Client: The target is a putative bacterial acyl carrier protein: MNTPLSKDDTRRQVLRILGEIAPEADTTSLRPDVSFRDQLDLDSMDFLNFVVALHKEFHIEIPEADYPKYMTLNGCLTQLSAARS

My starting antibody Fv is: VH: QVQLVQSGAEVKKPGASVKVSCKASGYTFTKQAVHWVRQAPGQGLEWMGYILQLFGETKYNEKFKGKATMTSDTSASTAYMELSSLRSDDTAVYYCARTSPTSASALAYWGQGTTVTVSS VL: DIVMTQSPSTLSASVGDRVTITCKASQSRPTYNAWYQQKPGKAPKLLISDASTLQSGVPSRFSGSGSGTEFTLTISSLQPDDFATYFCQQYSGSRLTFGQGTKLEIK

Folding the sequences together gives this model.
Amino acid sequence: MNTPLSKDDTRRQVLRILGEIAPEADTTSLRPDVSFRDQLDLDSMDFLNFVVALHKEFHIEIPEADYPKYMTLNGCLTQLSAARS
Amino acid sequence: QVQLVQSGAEVKKPGASVKVSCKASGYTFTKQAVHWVRQAPGQGLEWMGYILQLFGETKYNEKFKGKATMTSDTSASTAYMELSSLRSDDTAVYYCARTSPTSASALAYWGQGTTVTVSS
Amino acid sequence: DIVMTQSPSTLSASVGDRVTITCKASQSRPTYNAWYQQKPGKAPKLLISDASTLQSGVPSRFSGSGSGTEFTLTISSLQPDDFATYFCQQYSGSRLTFGQGTKLEIK
């Protein structure tokens, strides 16, 4: 079990990862309860790269059944907090 | 272990079509995209597109739109690529390939290739 | 569209030599780079992913580096098994693009 990052640090890492996948996107105006795919025009491979990056950054396994829970910023924050308990 | 086994070599006449299969084992078929890559004789590698059953998605390199049709059969863990209106310059080896769970941007696993020869 | 240019197209070298193959992308952006080895009649084999990550079972004499628009594959001491064709690949904008290949031949 890793030492938890602050909620602000987790949000920064998620936003950094999104910015790497969609470098032309404005992540500073991201609506936290709206799907990344809708807001940033990400395709399925972009989303899979995002999941891979979350696994690498946060050292977690993300089952296919949980993918919908990671499609928003708030969803990511909720899941990443729970996975580290 | 992950394996991709492709259908055997095909010899076709111009104007015909061919359907190449790629049977996957050792992973959850729907999680990973199956990419198709062609290699004409003496030439380099050319990405054709992918099919990803998880999201019901298919993407084509624009060069192959209208030429290639990618489908899958989840119950058989098999991806297919059909080439239509074959010409002699469609003669090539066609590979299926898959990314790994740890990198969605690199092709870690490859089928053995299927040679399609188009001759009159 | 992104164009990947490898250099050199052909490289003649001897066993024990250090060789470097360069791959340049036409656009500067953060991107994922991979390197493949292909022997005649065989499927390509992934050597390096994410610019520098060595794949399992690949000898440590292979290494990758680079970022932005320029990436390199280095073989520190050539072995007989290393004479093959090498391809770089870049993923960007939901597409994969391969370089034209570098044929590494015995001098």

Consultant: All structures and effects on binding discussed here are computed, not measured.

Client: With each chain numbered sequentially, the first step is heavy-chain K31G + light-chain T31Y + light-chain G93S. What happens?

Consultant: The modelled interface improves, making this the best design so far, from which the next step starts. Heavy-chain K31 rests against target E64, whereas glycine hydrogen-bonds to it through the backbone. Light-chain T31 has no steady partner, but the larger tyrosine reaches target E20, I21 and N49. Light-chain S93 only grazes target D43. The tyrosine's added coverage plausibly helps, though no replacement can be credited alone.

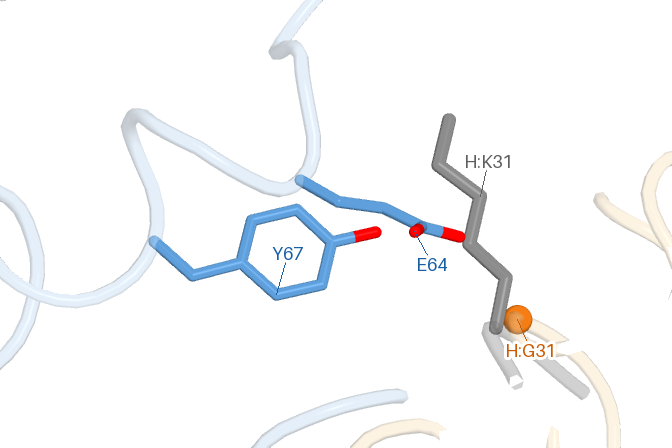
Heavy-chain K31G beside target E64 and Y67, with the old side chain gray, the new one orange and target residues blue. These views use one predicted model apiece and draw its polar contacts as dashes; the text goes by what most predictions agree on, which may be fewer bonds.

Client: What about heavy-chain L54Y + A108Y?

Consultant: The calculation strongly disfavors it. Heavy-chain L54 lies against target E64 and Y67, while tyrosine meets P68 and M71 instead. Heavy-chain position 108 has no steady contact either way. Backbone hydrogen bonds to target E64 and K56 disappear, suggesting a shifted fit.

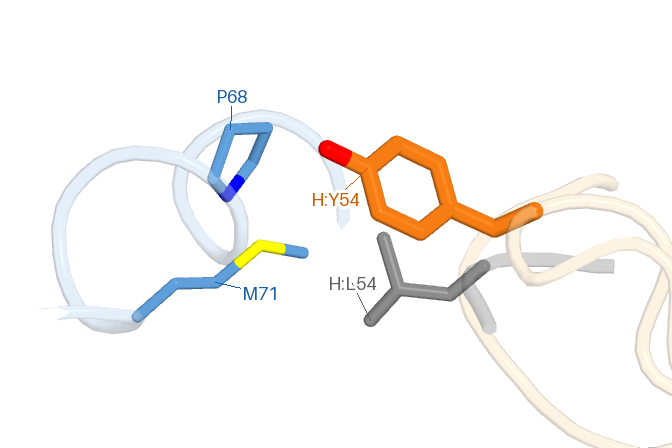
Heavy-chain L54Y near target P68 and M71, with the old binder laid onto the new pose.

Client: And heavy-chain E57Y + heavy-chain T102W + light-chain Y31T?

Consultant: That is expected to hurt badly. It removes the heavy-chain glutamate that hydrogen-bonds to target S44 and the light-chain ring covering target E20, I21 and N49. It also enlarges heavy-chain T102, whose backbone bonds to target K56. The variant cannot be placed reliably, so its contacts are unknown.

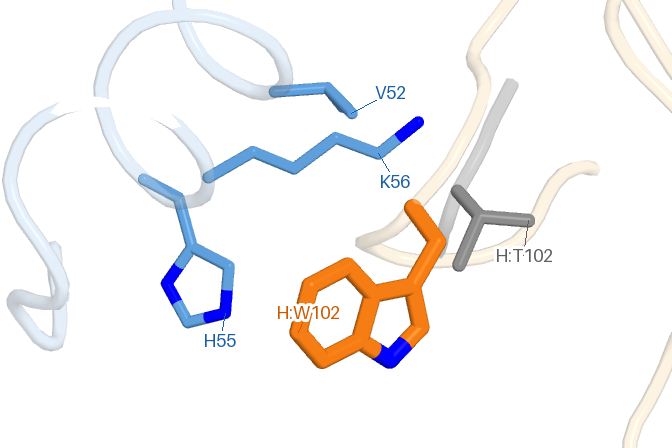
Heavy-chain T102W with target V52, H55 and K56.

Client: How does heavy-chain P101K fare?

Consultant: The modelled interface deteriorates. Both residues merely brush target V52, but elsewhere target D46 loses its salt bridge with light-chain R29 and its hydrogen bond with light-chain Y32. Other contacts form without compensating. Proline's rigidity may help shape CDR-H3.

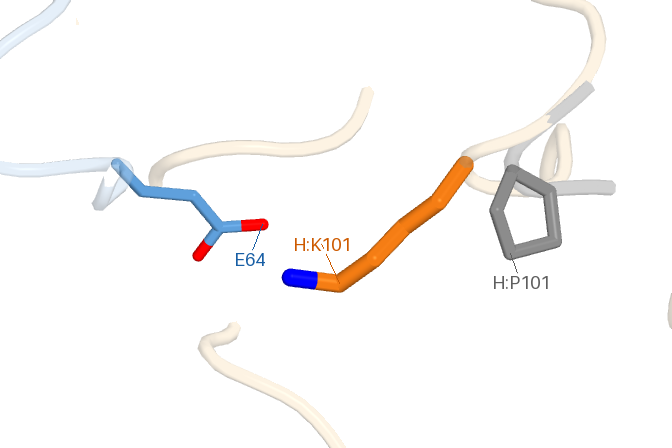
Heavy-chain P101K with target E64.

Client: What does heavy-chain L52N do?

Consultant: It is predicted to destabilize the complex. In CDR-H2, leucine sits against target L48, while the polar asparagine meets target S44. Heavy-chain F55 also leaves target L48, so reduced hydrophobic cover may be the cost in this setting.

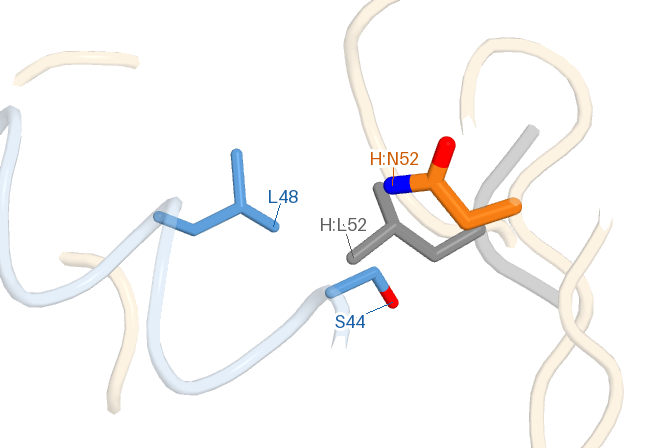
Heavy-chain L52N near target S44 and L48, with the old binder laid onto the new pose.

Client: Next is heavy-chain Y50W + light-chain Y32H.

Consultant: This pair is expected to reduce affinity. Tryptophan keeps the contact with target M45 and adds D43. However, histidine retains neither light-chain Y32's hydrogen bond to target D46 nor its contact with target N49, perhaps because it is shorter. Either replacement could be responsible.

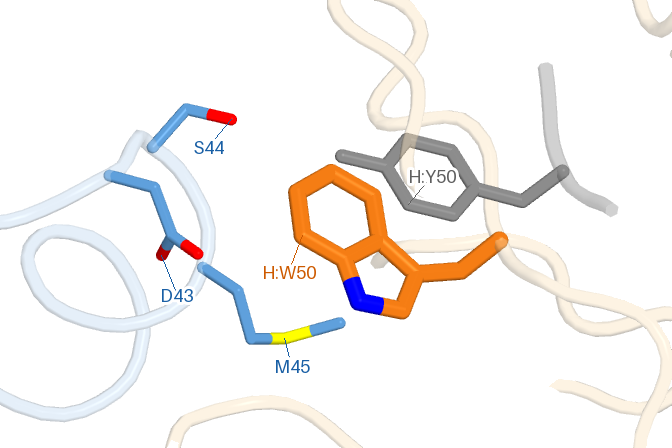
Heavy-chain Y50W beside target D43, S44 and M45.

Client: And heavy-chain Y50S alone?

Consultant: The modelled interface deteriorates sharply, leaving no trustworthy arrangement to inspect. Tyrosine presses against target M45, and serine is probably too small to cover that hydrophobic side chain.

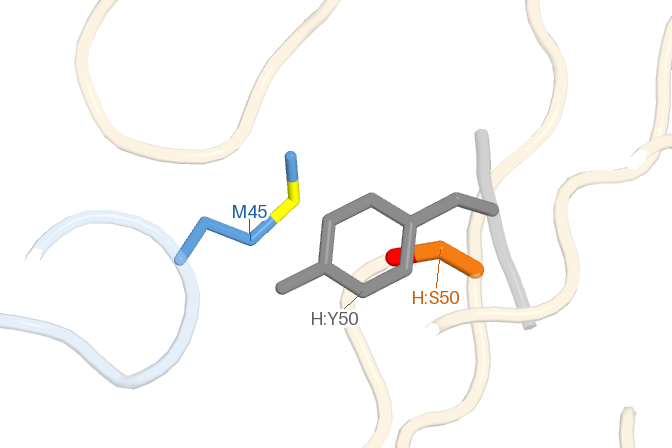
Heavy-chain Y50S beside target M45.

Client: What about heavy-chain G31F + light-chain Y32G + light-chain S94G?

Consultant: It is strongly disfavored by the calculation. The original residues hydrogen-bond to target E64, D46 and D43, respectively. Phenylalanine might crowd the approach to E64, and the glycines might loosen the light-chain loops, but the new structure is too uncertain to tell.

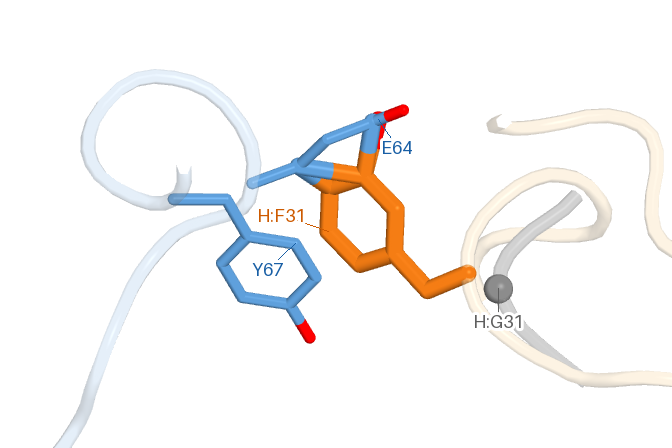
Heavy-chain G31F with target E64 and Y67.

Client: Suppose the step is heavy-chain E57Y + light-chain Y91N.

Consultant: Predicted affinity falls steeply. Light-chain Y91 suits its site by hydrogen-bonding to target D43 while lying against D43 and M45, and asparagine probably cannot do both. The heavy-chain glutamate that bonds to target S44 also goes. With no dependable placement, the cause stays open.

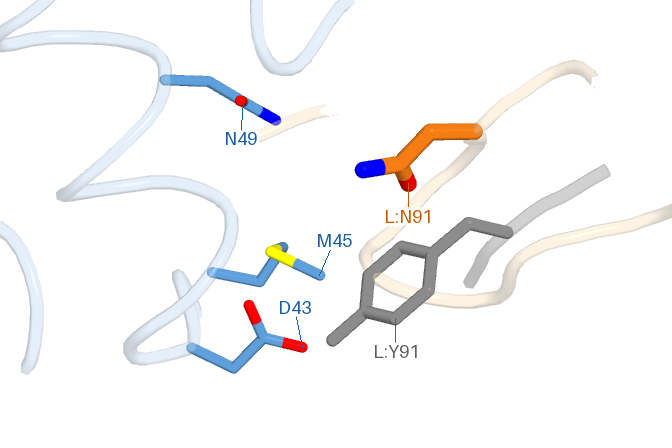
Light-chain Y91N near target D43, M45 and N49.

Client: How about heavy-chain L54N + heavy-chain F55H + light-chain Y32I?

Consultant: That is predicted to destabilize the complex greatly. Heavy-chain L54 covers target E64 and Y67, and heavy-chain F55 covers target S44, F47 and L48. Polar replacements may suit this partly oily surface poorly, while isoleucine lacks the light-chain tyrosine's hydroxyl for bonding to target D46. The new contacts are unresolved.

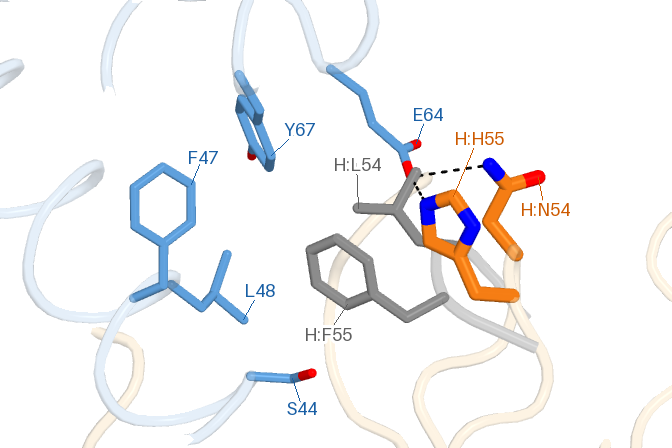
Heavy-chain L54N + F55H with target S44, F47, L48, E64 and Y67.

Client: And heavy-chain Y50F + S103D?

Consultant: It is expected to hurt severely. Phenylalanine removes the hydroxyl from the ring beside target M45, and aspartate puts a charge where serine skims target N49 and V52. No credible binding geometry emerges, so neither can be singled out.

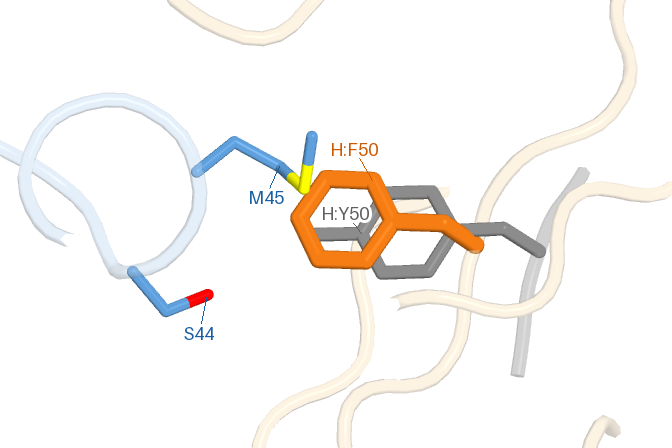
Heavy-chain Y50F beside target S44 and M45.

Client: What comes of heavy-chain L54W + heavy-chain S105N + light-chain Y31N?

Consultant: The calculation disfavors it. Tryptophan keeps target Y67 but trades E64 for P68. Heavy-chain N105 preserves serine's hydrogen bond to target N49. Light-chain N31 loses the tyrosine's contacts, and light-chain R29 and Y32 lose their bonds to target D46, so a looser light-chain fit may contribute.

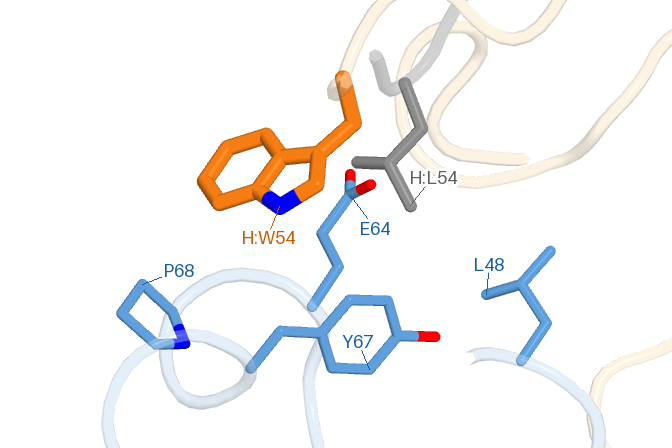
Heavy-chain L54W with target L48, E64, Y67 and P68.

Client: What about heavy-chain F55Y?

Consultant: It is expected to reduce affinity. The ring stays on target S44 but leaves F47 and L48 for M71. The added hydroxyl probably fits poorly against the hydrophobic patch that phenylalanine covers.

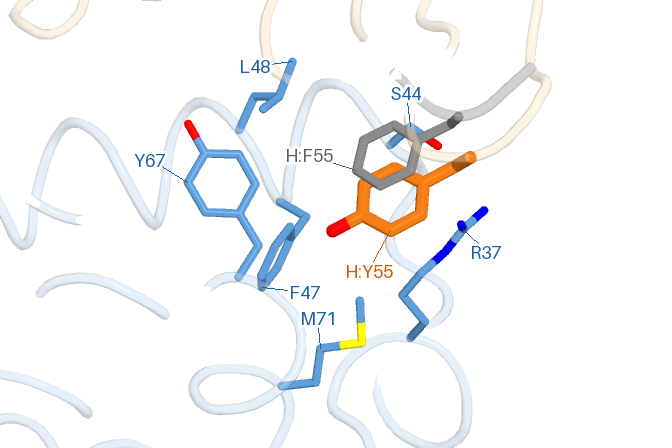
Heavy-chain F55Y among target R37, S44, F47, L48, Y67 and M71.

Client: And heavy-chain L52N + A104P?

Consultant: The calculation favors this pair, and it becomes the best design so far. Proline gives up alanine's backbone hydrogen bond to target N49, but keeps packing against L48 and N49 and adds V52. Asparagine only grazes target S44 and L48, while heavy-chain E57 gains a salt bridge with target R37. Since heavy-chain L52N alone is disfavored, proline appears to make the difference, perhaps by stiffening CDR-H3 and covering more of the target helix.

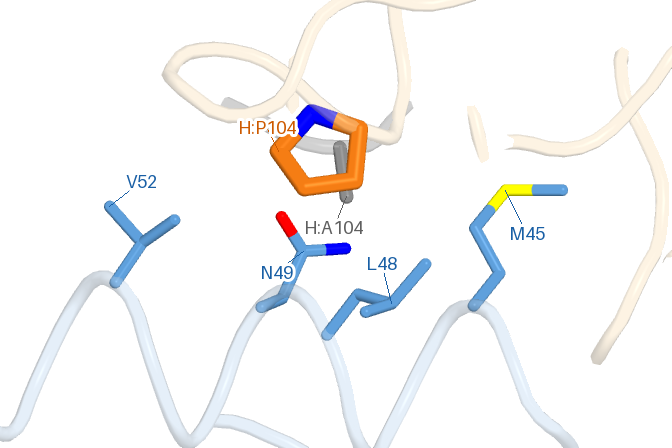
Heavy-chain A104P beside target M45, L48, N49 and V52.

Client: From there, what does heavy-chain H35W + P104I + S105L do?

Consultant: The modelled interface deteriorates greatly. Beforehand, histidine contacts target M45, proline covers L48, N49 and V52, and serine brushes M45 and N49. Bulkier residues may overcrowd this region, though the variant's placement is too uncertain to confirm it.

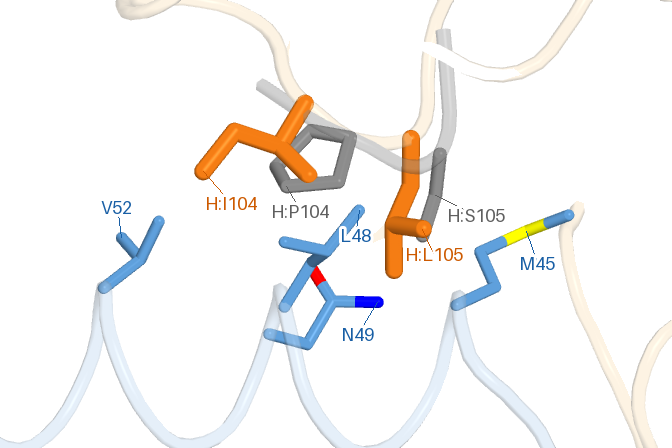
Heavy-chain P104I + S105L near target M45, L48, N49 and V52, with the variant laid onto the earlier design's pose.

Client: How about heavy-chain T102S?

Consultant: Predicted affinity is essentially unchanged, so threonine stays. Both residues only skim target V52, suggesting that the methyl group matters little.

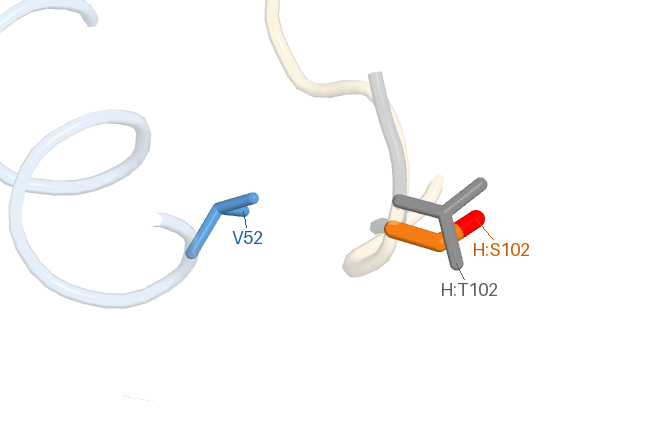
Heavy-chain T102S beside target V52.

Client: And heavy-chain S100T?

Consultant: It is predicted to stabilize the complex and is carried forward. Neither residue steadily touches the target, so direct contacts do not explain this. Elsewhere, heavy-chain Y50 gains a hydrogen bond to target S44, and heavy-chain F55 exchanges target Y67 for M71. The branched threonine may act by adjusting the loop's shape.

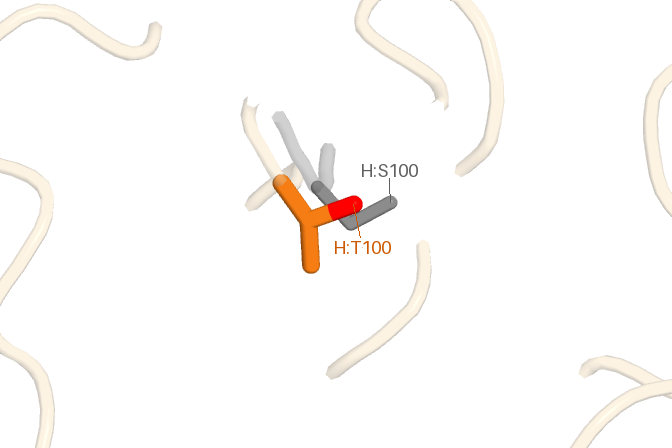
Heavy-chain S100T, with no target residue close enough to be drawn.

Client: What happens with heavy-chain F29G + T30I + N52L?

Consultant: It is expected to hurt greatly. Glycine, like phenylalanine, hardly meets target E64, but losing the ring may unsettle CDR-H1. Isoleucine bonds to E64 through its backbone, replacing threonine's hydrogen bond. Leucine returns to target L48 in place of asparagine's S44 contact, while heavy-chain Y50 loses its bond to target S44 and heavy-chain E57 its bond to that serine's backbone. The individual effects cannot be separated.

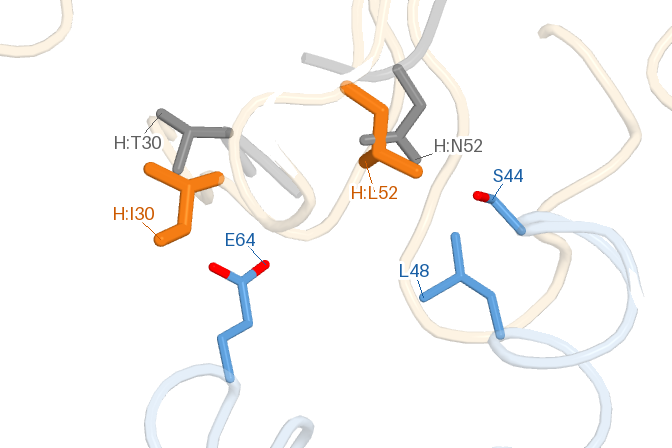
Heavy-chain T30I + N52L with target S44, L48 and E64.

Client: Which design is best overall?

Consultant: The one carrying heavy-chain K31G + L52N + S100T + A104P and light-chain T31Y + G93S. The calculation strongly favors it over the start, with moderate confidence in its modelled interface.

Its sequence is: VH: QVQLVQSGAEVKKPGASVKVSCKASGYTFTGQAVHWVRQAPGQGLEWMGYINQLFGETKYNEKFKGKATMTSDTSASTAYMELSSLRSDDTAVYYCARTTPTSPSALAYWGQGTTVTVSS VL: DIVMTQSPSTLSASVGDRVTITCKASQSRPYYNAWYQQKPGKAPKLLISDASTLQSGVPSRFSGSGSGTEFTLTISSLQPDDFATYFCQQYSSSRLTFGQGTKLEIK

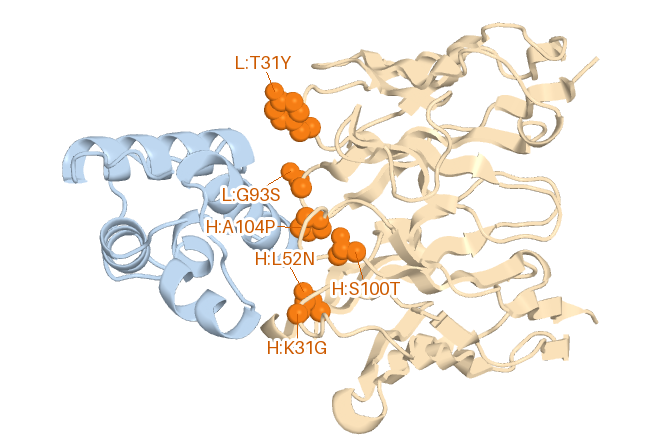
The whole final complex, with the target pale blue, the binder pale orange and side chains that differ from the start as orange spheres.

Client: So what does this target want from a binder?

Consultant: The predictions favor closely fitted hydrophobic cover along the target helix from S44 to V52. That means tyrosines at heavy-chain 50 and light-chain 91 against target M45, phenylalanine at heavy-chain 55 against target F47 and L48, and proline at heavy-chain 104 against target L48, N49 and V52.

Around that core, they favor polar partners. Heavy-chain E57 pairs with target R37 and bonds to target S44. Light-chain Y91 and S94 hydrogen-bond to target D43, with the tyrosine also reaching D46. Heavy-chain T30 and the G31 backbone engage target E64, while heavy-chain S105 and light-chain Y32 meet target N49. Threonine at heavy-chain 100 seems to help indirectly.

On the heavy chain, the predictions argue against shrinking Y50 to serine, adding a hydroxyl to F55, replacing P101 with lysine, or introducing N52 without P104. Larger rings at heavy-chain 54 and loss of heavy-chain E57 or light-chain Y31, Y32 or Y91 also look unfavorable, although that evidence comes only from combined replacements.